# Designing an Antibody Fv Against an Acyl Carrier Protein

A small, acidic protein poses an awkward chemical problem. Its surface carboxylates are comfortable in water, and a binder that covers them must repay the lost hydration through hydrogen bonds, ion pairs or close packing. The target here, an acyl carrier protein from Bacteria candidate phyla, presented such a surface across its helices and loops.

Target sequence: MASIEERVRDLVIEQLGVKPEDVTPEASFIDDLGADSLDTVELVMAFEEAFDLEIPDEDAEKMVTVGDAVKYLESRQTS

Starting antibody Fv: VH: QVQLKQSGPGLVQPSQSLSITCTVSGFSLTSANLHWVRQSPGKGLEWLGVIYRRGKIDYNTPFTSRLSINKDNSKSQVFFKMNSLQSNDTAIYYCARLQGYSKSGSSYWGQGTLVTVSA VL: DILLTQSPVILSVSPGERVSFSCRASQSIGRYLHWYQQRTNGSPRLLIKYGSNLADGIPSRFSGSGSGTDFTLSINSVESEDIADYYCQQRMEENYTFGAGTKLELK

The two are predicted to dock like this:
Amino acid sequence: MASIEERVRDLVIEQLGVKPEDVTPEASFIDDLGADSLDTVELVMAFEEAFDLEIPDEDAEKMVTVGDAVKYLESRQTS
Amino acid sequence: QVQLKQSGPGLVQPSQSLSITCTVSGFSLTSANLHWVRQSPGKGLEWLGVIYRRGKIDYNTPFTSRLSINKDNSKSQVFFKMNSLQSNDTAIYYCARLQGYSKSGSSYWGQGTLVTVSA
Amino acid sequence: DILLTQSPVILSVSPGERVSFSCRASQSIGRYLHWYQQRTNGSPRLLIKYGSNLADGIPSRFSGSGSGTDFTLSINSVESEDIADYYCQQRMEENYTFGAGTKLELK
Repeated sequence: MASIEERVRDLVIEQLGVKPEDVTPEASFIDDLGADSLDTVELVMAFEEAFDLEIPDEDAEKMVTVGDAVKYLESRQTS
Repeated sequence: QVQLKQSGPGLVQPSQSLSITCTVSGFSLTSANLHWVRQSPGKGLEWLGVIYRRGKIDYNTPFTSRLSINKDNSKSQVFFKMNSLQSNDTAIYYCARLQGYSKSGSSYWGQGTLVTVSA
Repeated sequence: DILLTQSPVILSVSPGERVSFSCRASQSIGRYLHWYQQRTNGSPRLLIKYGSNLADGIPSRFSGSGSGTDFTLSINSVESEDIADYYCQQRMEENYTFGAGTKLELK
């Protein structure tokens, strides 16, 4: 059973084209993984689609690192 | 339906180059990464590299100096070129969409291209 | 590189028997292990992802377990169409390595 962390990791790899070993909880999407502003919008949309939820802009702005995204998505899931 | 269809030569002389075209259908190359894997009796299955949906490329380290992967999104084609082939490069070469991030995950592989390098 | 060691090399069984395939990693790979089936003259086919998740279209007689370094693929009642080579692959880090495979054959 794929965890939220595993699913986020795979989405980040696919959307940003980065090595699996670079996708750590501490990795910043912009500073460490090289995302530009379009990449971050597309990444948030990918999270919304994959997890079947809506992410308000104010919440998306708080997702700086991979770990931030995992924690957010975990808080929005009932299981 | 997702399909990956491969072309390319079957018999290659030593020191020559190999070129394989992988033509995809049922998905866009802008939405998926494409991997290359070969299979030989001596080394089994061996990952060669990936071209990411946005165009970045990673090669398996031993192949970096002689392997080139490119794509044309509008033609739905991924191009594989390997230089300086030797007899131990004899293998079946595959293009593959290995894993997706969606709920339904599967892999899709081309039919394979048998490449024989004469001794 | 992460080495994946598969055992045994060959499994010979009768139809209806339960079989298990072993894959051991040289370092922890969490659950980032996938299993593939390859029939004669066919391309690899994904069976199990993330150690235990059944891939789309795979019969429920297939199952996977394990995490870290020790992984098992099981078929609870072997059918004739299961005659194939079986490979594990790690996706913890590039280079994405495969095991050498286990051949399943009928007695």

All structures and outcomes were computed, and nothing was measured in a laboratory. Binder residues carry HC for the heavy chain or LC for the light chain, and residues without either prefix belong to the target. Numbering is sequential along each chain and follows no antibody scheme.

In the starting model, the heavy chain met target L11, the stretch around E14 to V18, and the acidic pair D39 and E42. The light chain covered the N-terminus, the helical residues E6, R9 and D10, and the loop at P20 and E21. Each trial made a substitution in the best design so far, called the baseline, and was compared with it.

## Trial 1: HC Y101R

HC Y101R, in CDR-H3, was predicted to bind far worse than the starting design. The tyrosine had rested against target L11 and E14 and formed a hydrogen bond with Q15. With arginine, the complex could not be modelled reliably, so its contacts were unknown. A positive charge near E14 might look attractive, but a flexible, strongly hydrated side chain was probably a poor replacement for a ring lying against leucine.

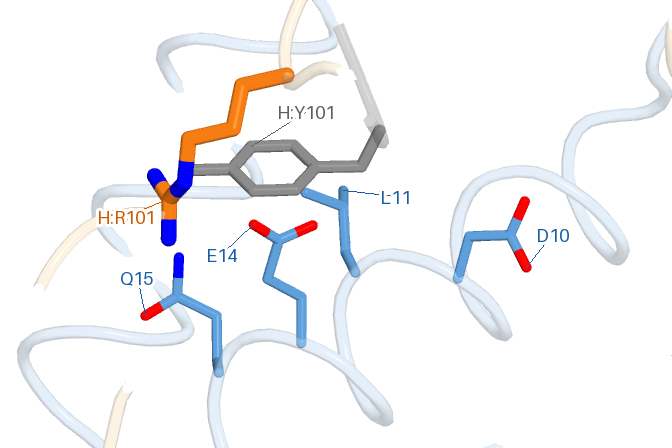
HC Y101R is laid onto the earlier pose, with the old side chain in gray, the new one in orange, and target D10, L11, E14 and Q15 in blue. Here and below, any dashes link polar atoms that lie close in one sampled model; the discussion ignores those that don't recur across predictions.

## Trial 2: LC E94D

LC E94D, in CDR-L3, gave a much poorer predicted binder, and the baseline stayed unchanged. The glutamate had packed against target P20 while its backbone made a hydrogen bond to E21. The variant had no dependable pose. Since aspartate keeps the charge but is one methylene shorter, lost reach was a plausible cause.

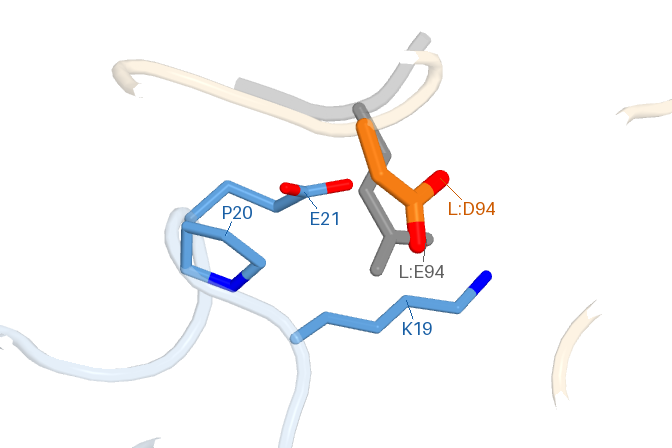
LC E94D is shown with target K19, P20 and E21.

## Trial 3: LC N53E

LC N53E, in CDR-L2, was predicted to stabilize the complex and became part of the baseline. The asparagine had lain against target M1 and hydrogen-bonded to its backbone, whereas the glutamate only grazed M1 and A2. Elsewhere, HC N33 lost its packing against E14, and HC Y52 lost its hydrogen bond to the V18 backbone.

These contacts did not explain the improvement. Attraction between the new carboxylate and the target's amino terminus was possible, but remained a conjecture.

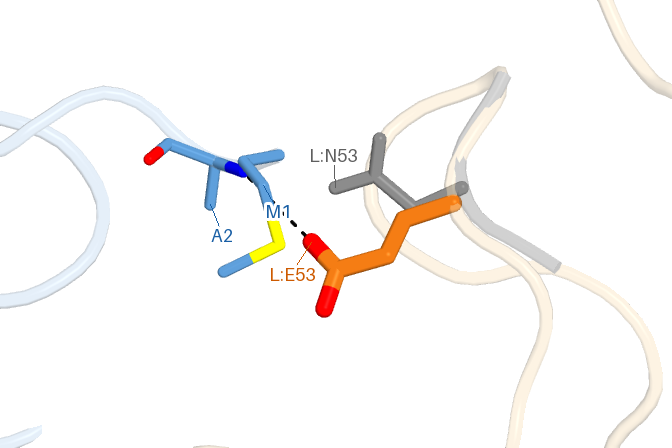
LC N53E is shown beside target M1 and A2.

## Trial 4: LC Y96N

With LC Y96N in CDR-L3, the design was expected to be a weaker binder than the new baseline. The tyrosine had packed against target P20, but asparagine found no lasting partner. LC E94 also lost its contact with P20, and LC E93 came close to the like-charged E21. Aromatic rings pair well with proline, and a small amide probably could not supply the same surface.

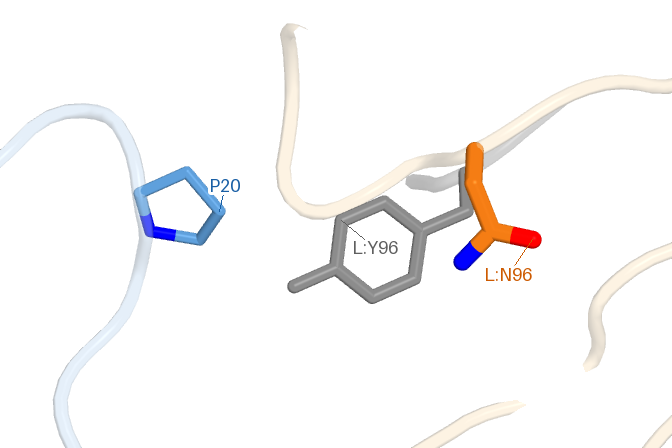
LC Y96N is shown with target P20.

## Trial 5: HC Y101R

HC Y101R, now made alongside LC N53E, was again predicted to bind far worse. In this baseline the tyrosine touched target L11 and used its own backbone to hydrogen-bond with E14. The arginine variant once more lacked a trustworthy pose. Similar results in both backgrounds suggested that the fault lay with the substitution itself.

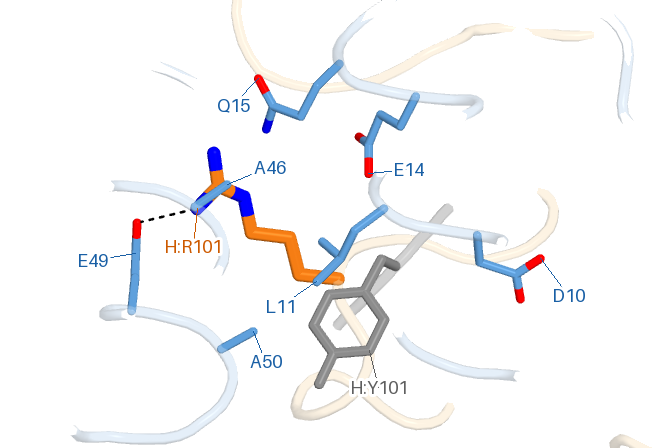
HC Y101R is shown with target D10, L11, E14, Q15, A46, E49 and A50.

## Trial 6: LC E94D

Repeated on the baseline carrying LC N53E, LC E94D was predicted to destabilize the complex. Glutamate had packed against target K19 and P20. Aspartate kept the backbone hydrogen bond to E21 but lost that packing, and its carboxylate sat near that of E21. The longer side chain apparently did two jobs, offering methylene groups to the loop and holding its charge away from an acidic neighbor.

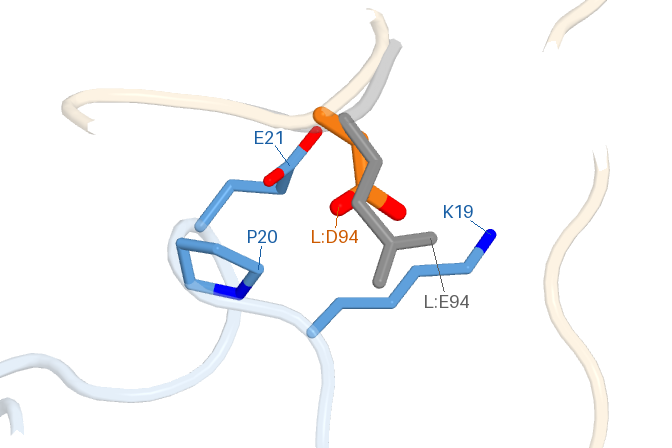
LC E94D is shown near target K19, P20 and E21.

## Trial 7: HC Y52L

HC Y52L, in CDR-H2, produced a far poorer predicted binder. The tyrosine had lain against target G17, and the leucine variant could not be placed with confidence. Glycine leaves the backbone exposed, so a flat ring may have fitted this loop better than a branched aliphatic group could.

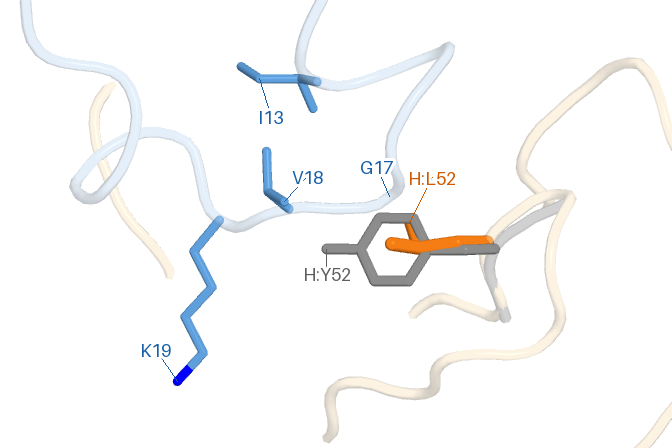
HC Y52L is laid onto the earlier pose, with target I13, G17, V18 and K19.

## Trial 8: LC Y50R

The design with LC Y50R, in CDR-L2, was expected to be a much weaker binder. Tyrosine had covered target A2, E6 and D10 and hydrogen-bonded to D10. Arginine replaced all of this with a salt bridge to D10. Nearby, target R9 gained a hydrogen bond with LC Y32 and lost one with the backbone of LC R91.

An exposed ion pair often yields little, because both partners must shed water to form it. Here it probably could not repay the loss of broad aromatic packing.

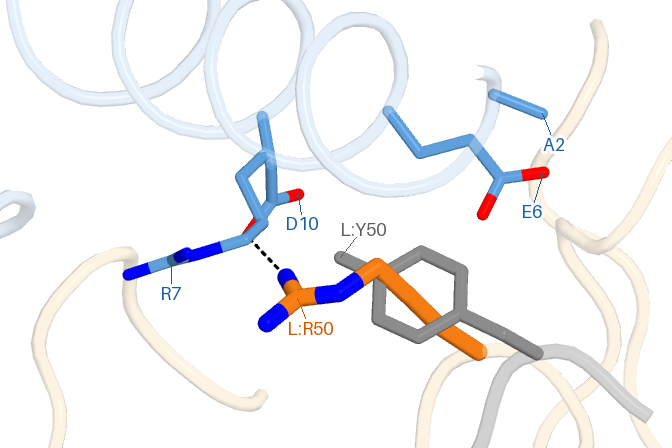
LC Y50R is shown with target A2, E6, R7 and D10.

## Trial 9: LC Y32N

LC Y32N, in CDR-L1, was predicted to bind worse than the baseline. The ring had rested on target E6 and R9. Asparagine hydrogen-bonded to R9 instead, and the backbone of LC R31 gained a hydrogen bond to E6. The new polar contacts seemed to be worth less than the packing they replaced. Even charged residues have carbon-rich stems against which a ring can lie.

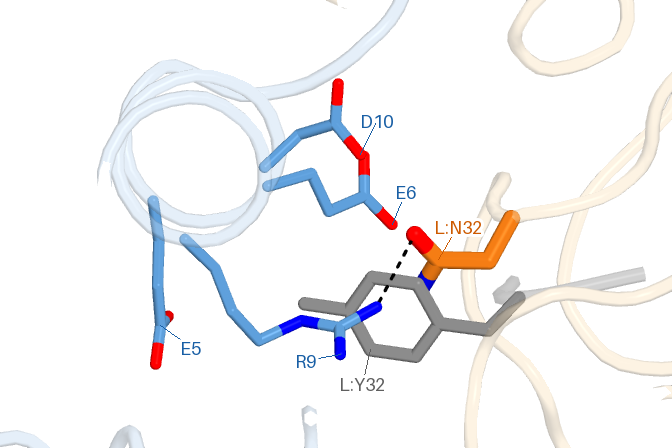
LC Y32N is shown with target E5, E6, R9 and D10.

## Trial 10: LC R31K

LC R31K, also in CDR-L1, was predicted to destabilize the complex severely. Arginine had packed against target E6, formed a salt bridge with it, and hydrogen-bonded to the M1 backbone. No reliable arrangement emerged for lysine. Because the charge was conserved, the result pointed to the reach of arginine or to its planar guanidinium group, which can donate hydrogen bonds in several directions.

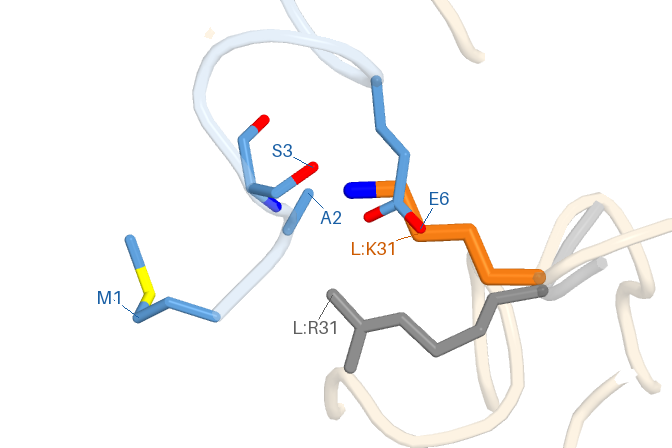
LC R31K is laid onto the earlier pose, with target M1, A2, S3 and E6.

## Trial 11: HC R53Y

HC R53Y, in CDR-H2, made the design a far poorer predicted binder. Arginine had packed against target Q15, hydrogen-bonded to its side chain and backbone, and formed a salt bridge with E42. The placement of the tyrosine variant was too uncertain to interpret. A bulky, neutral ring was presumably ill suited to this polar, acidic patch.

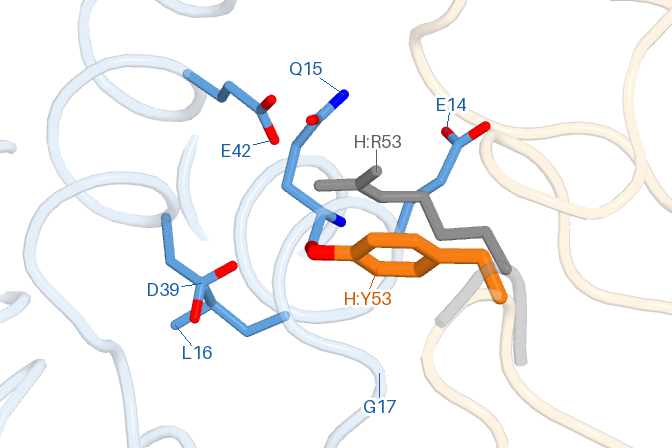
HC R53Y is shown with target E14, Q15, L16, G17, D39 and E42.

## Trial 12: LC Y96L

LC Y96L, in CDR-L3, was predicted to bind far worse. Like asparagine before it, leucine failed to maintain the tyrosine's contact with target P20 or to find another. With both a polar and a nonpolar replacement disfavored, the length and shape of tyrosine appeared to matter more than hydrophobicity alone. The contacts did not reveal why leucine cost more than asparagine.

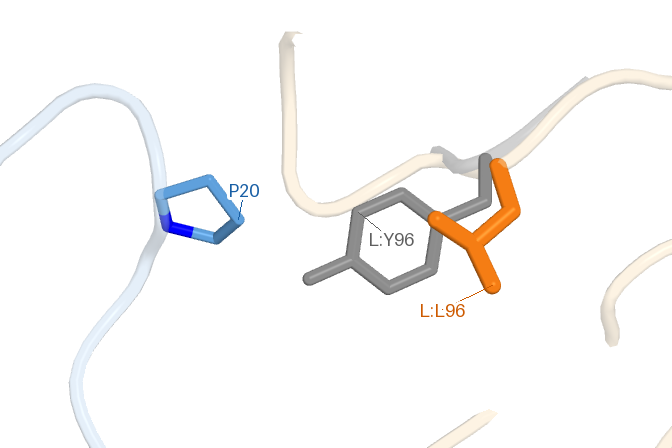
LC Y96L is shown with target P20.

## Trial 13: HC R53K

HC R53K, in CDR-H2, was predicted to bind about as well as the baseline, which therefore kept its arginine. Lysine preserved the packing and side-chain hydrogen bond with target Q15, but lost the bond to its backbone and the salt bridge to E42. Meanwhile, HC K103 gained a salt bridge with target D52.

Taken with the tyrosine result, this suggested that a long, positive hydrogen-bond donor was sufficient here, although the new ion pair elsewhere may have masked a loss.

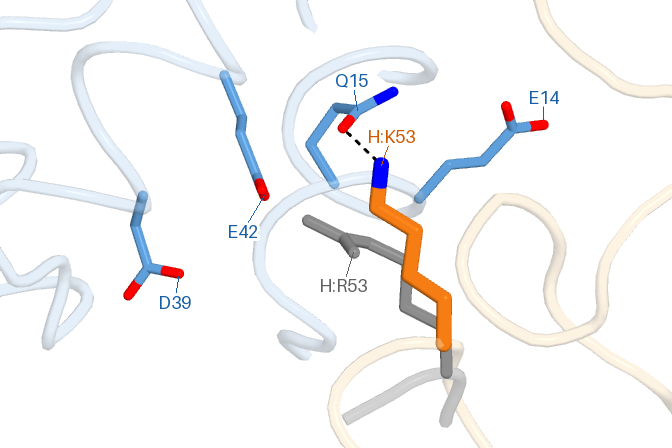
HC R53K is shown with target E14, Q15, D39 and E42.

## Trial 14: HC Y52Q

With HC Y52Q in CDR-H2, the Fv was expected to be a far weaker binder. The substitution removed the ring that had covered target G17, and the variant had no credible pose. Neither glutamine nor leucine could stand in for tyrosine, consistent with a need for a broad, flat face against this loop.

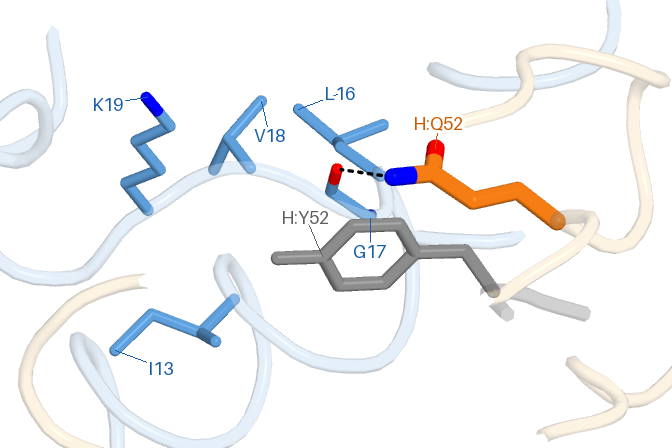
HC Y52Q is shown with target I13, L16, G17, V18 and K19.

## Trial 15: HC G100F

HC G100F, in CDR-H3, gave a better predicted binder and was carried forward. Glycine had only brushed target E14, and phenylalanine made no persistent contact with the target. The gains appeared at other positions: HC N33 and HC Q99 packed against E14, and the backbone of HC Y101 hydrogen-bonded to R7.

The effect was therefore probably indirect. Replacing glycine restricts the backbone, and either that restriction or the added bulk may have settled the loop into a shape that presented its other residues better.

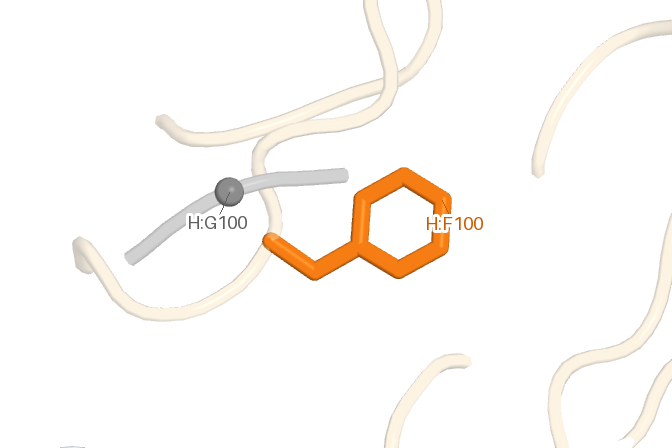
HC G100F is shown with the old binder laid onto the new pose and no target residue near enough to be drawn.

## The final design: LC N53E/HC G100F

The best design overall combined LC N53E and HC G100F. It was predicted to bind far better than the start, and its interface was modelled with confidence.

Final sequence: VH: QVQLKQSGPGLVQPSQSLSITCTVSGFSLTSANLHWVRQSPGKGLEWLGVIYRRGKIDYNTPFTSRLSINKDNSKSQVFFKMNSLQSNDTAIYYCARLQFYSKSGSSYWGQGTLVTVSA VL: DILLTQSPVILSVSPGERVSFSCRASQSIGRYLHWYQQRTNGSPRLLIKYGSELADGIPSRFSGSGSGTDFTLSINSVESEDIADYYCQQRMEENYTFGAGTKLELK

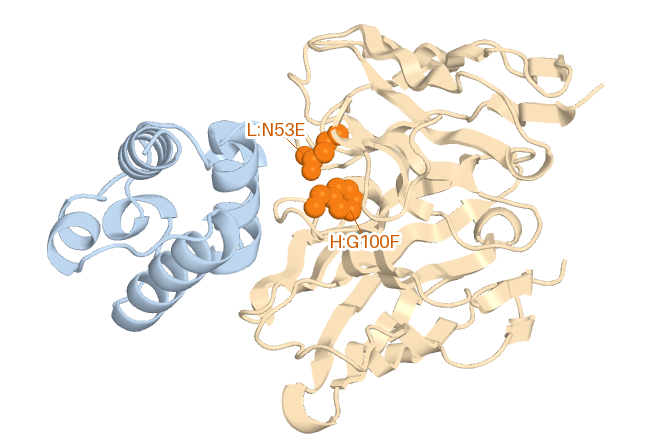
The whole final complex is shown with the target in pale blue, the binder in pale orange, and the side chains from LC N53E/HC G100F as orange spheres.

## What this target wanted from a binder

The predictions favored aromatic packing, despite the target's charge. In the final model, HC Y101 lay against target R7, D10, L11, E14 and A50, and HC Y52 covered I13 and G17. LC Y32 met E6 and R9, LC Y50 met A2, E6 and D10, and LC Y96 rested on P20. Every replacement tried for these tyrosines was predicted to bind worse, although other aromatic residues went untested.

Among the charged positions, the predictions favored arginine at LC 31 beside E6, either arginine or lysine at HC 53 beside Q15, and the full length of glutamate at LC 94 against P20. HC R54 paired with D39 but was never varied. Glutamate was preferred at LC 53, where it finally packed against M1 and hydrogen-bonded to the A2 backbone. Phenylalanine was preferred to glycine at HC 100, probably as support for the loop.

The changes to avoid, according to these predictions, were trading an interface ring for a charge or a smaller side chain, putting tyrosine at HC 53, and shortening LC R31 or LC E94, even with the charge preserved.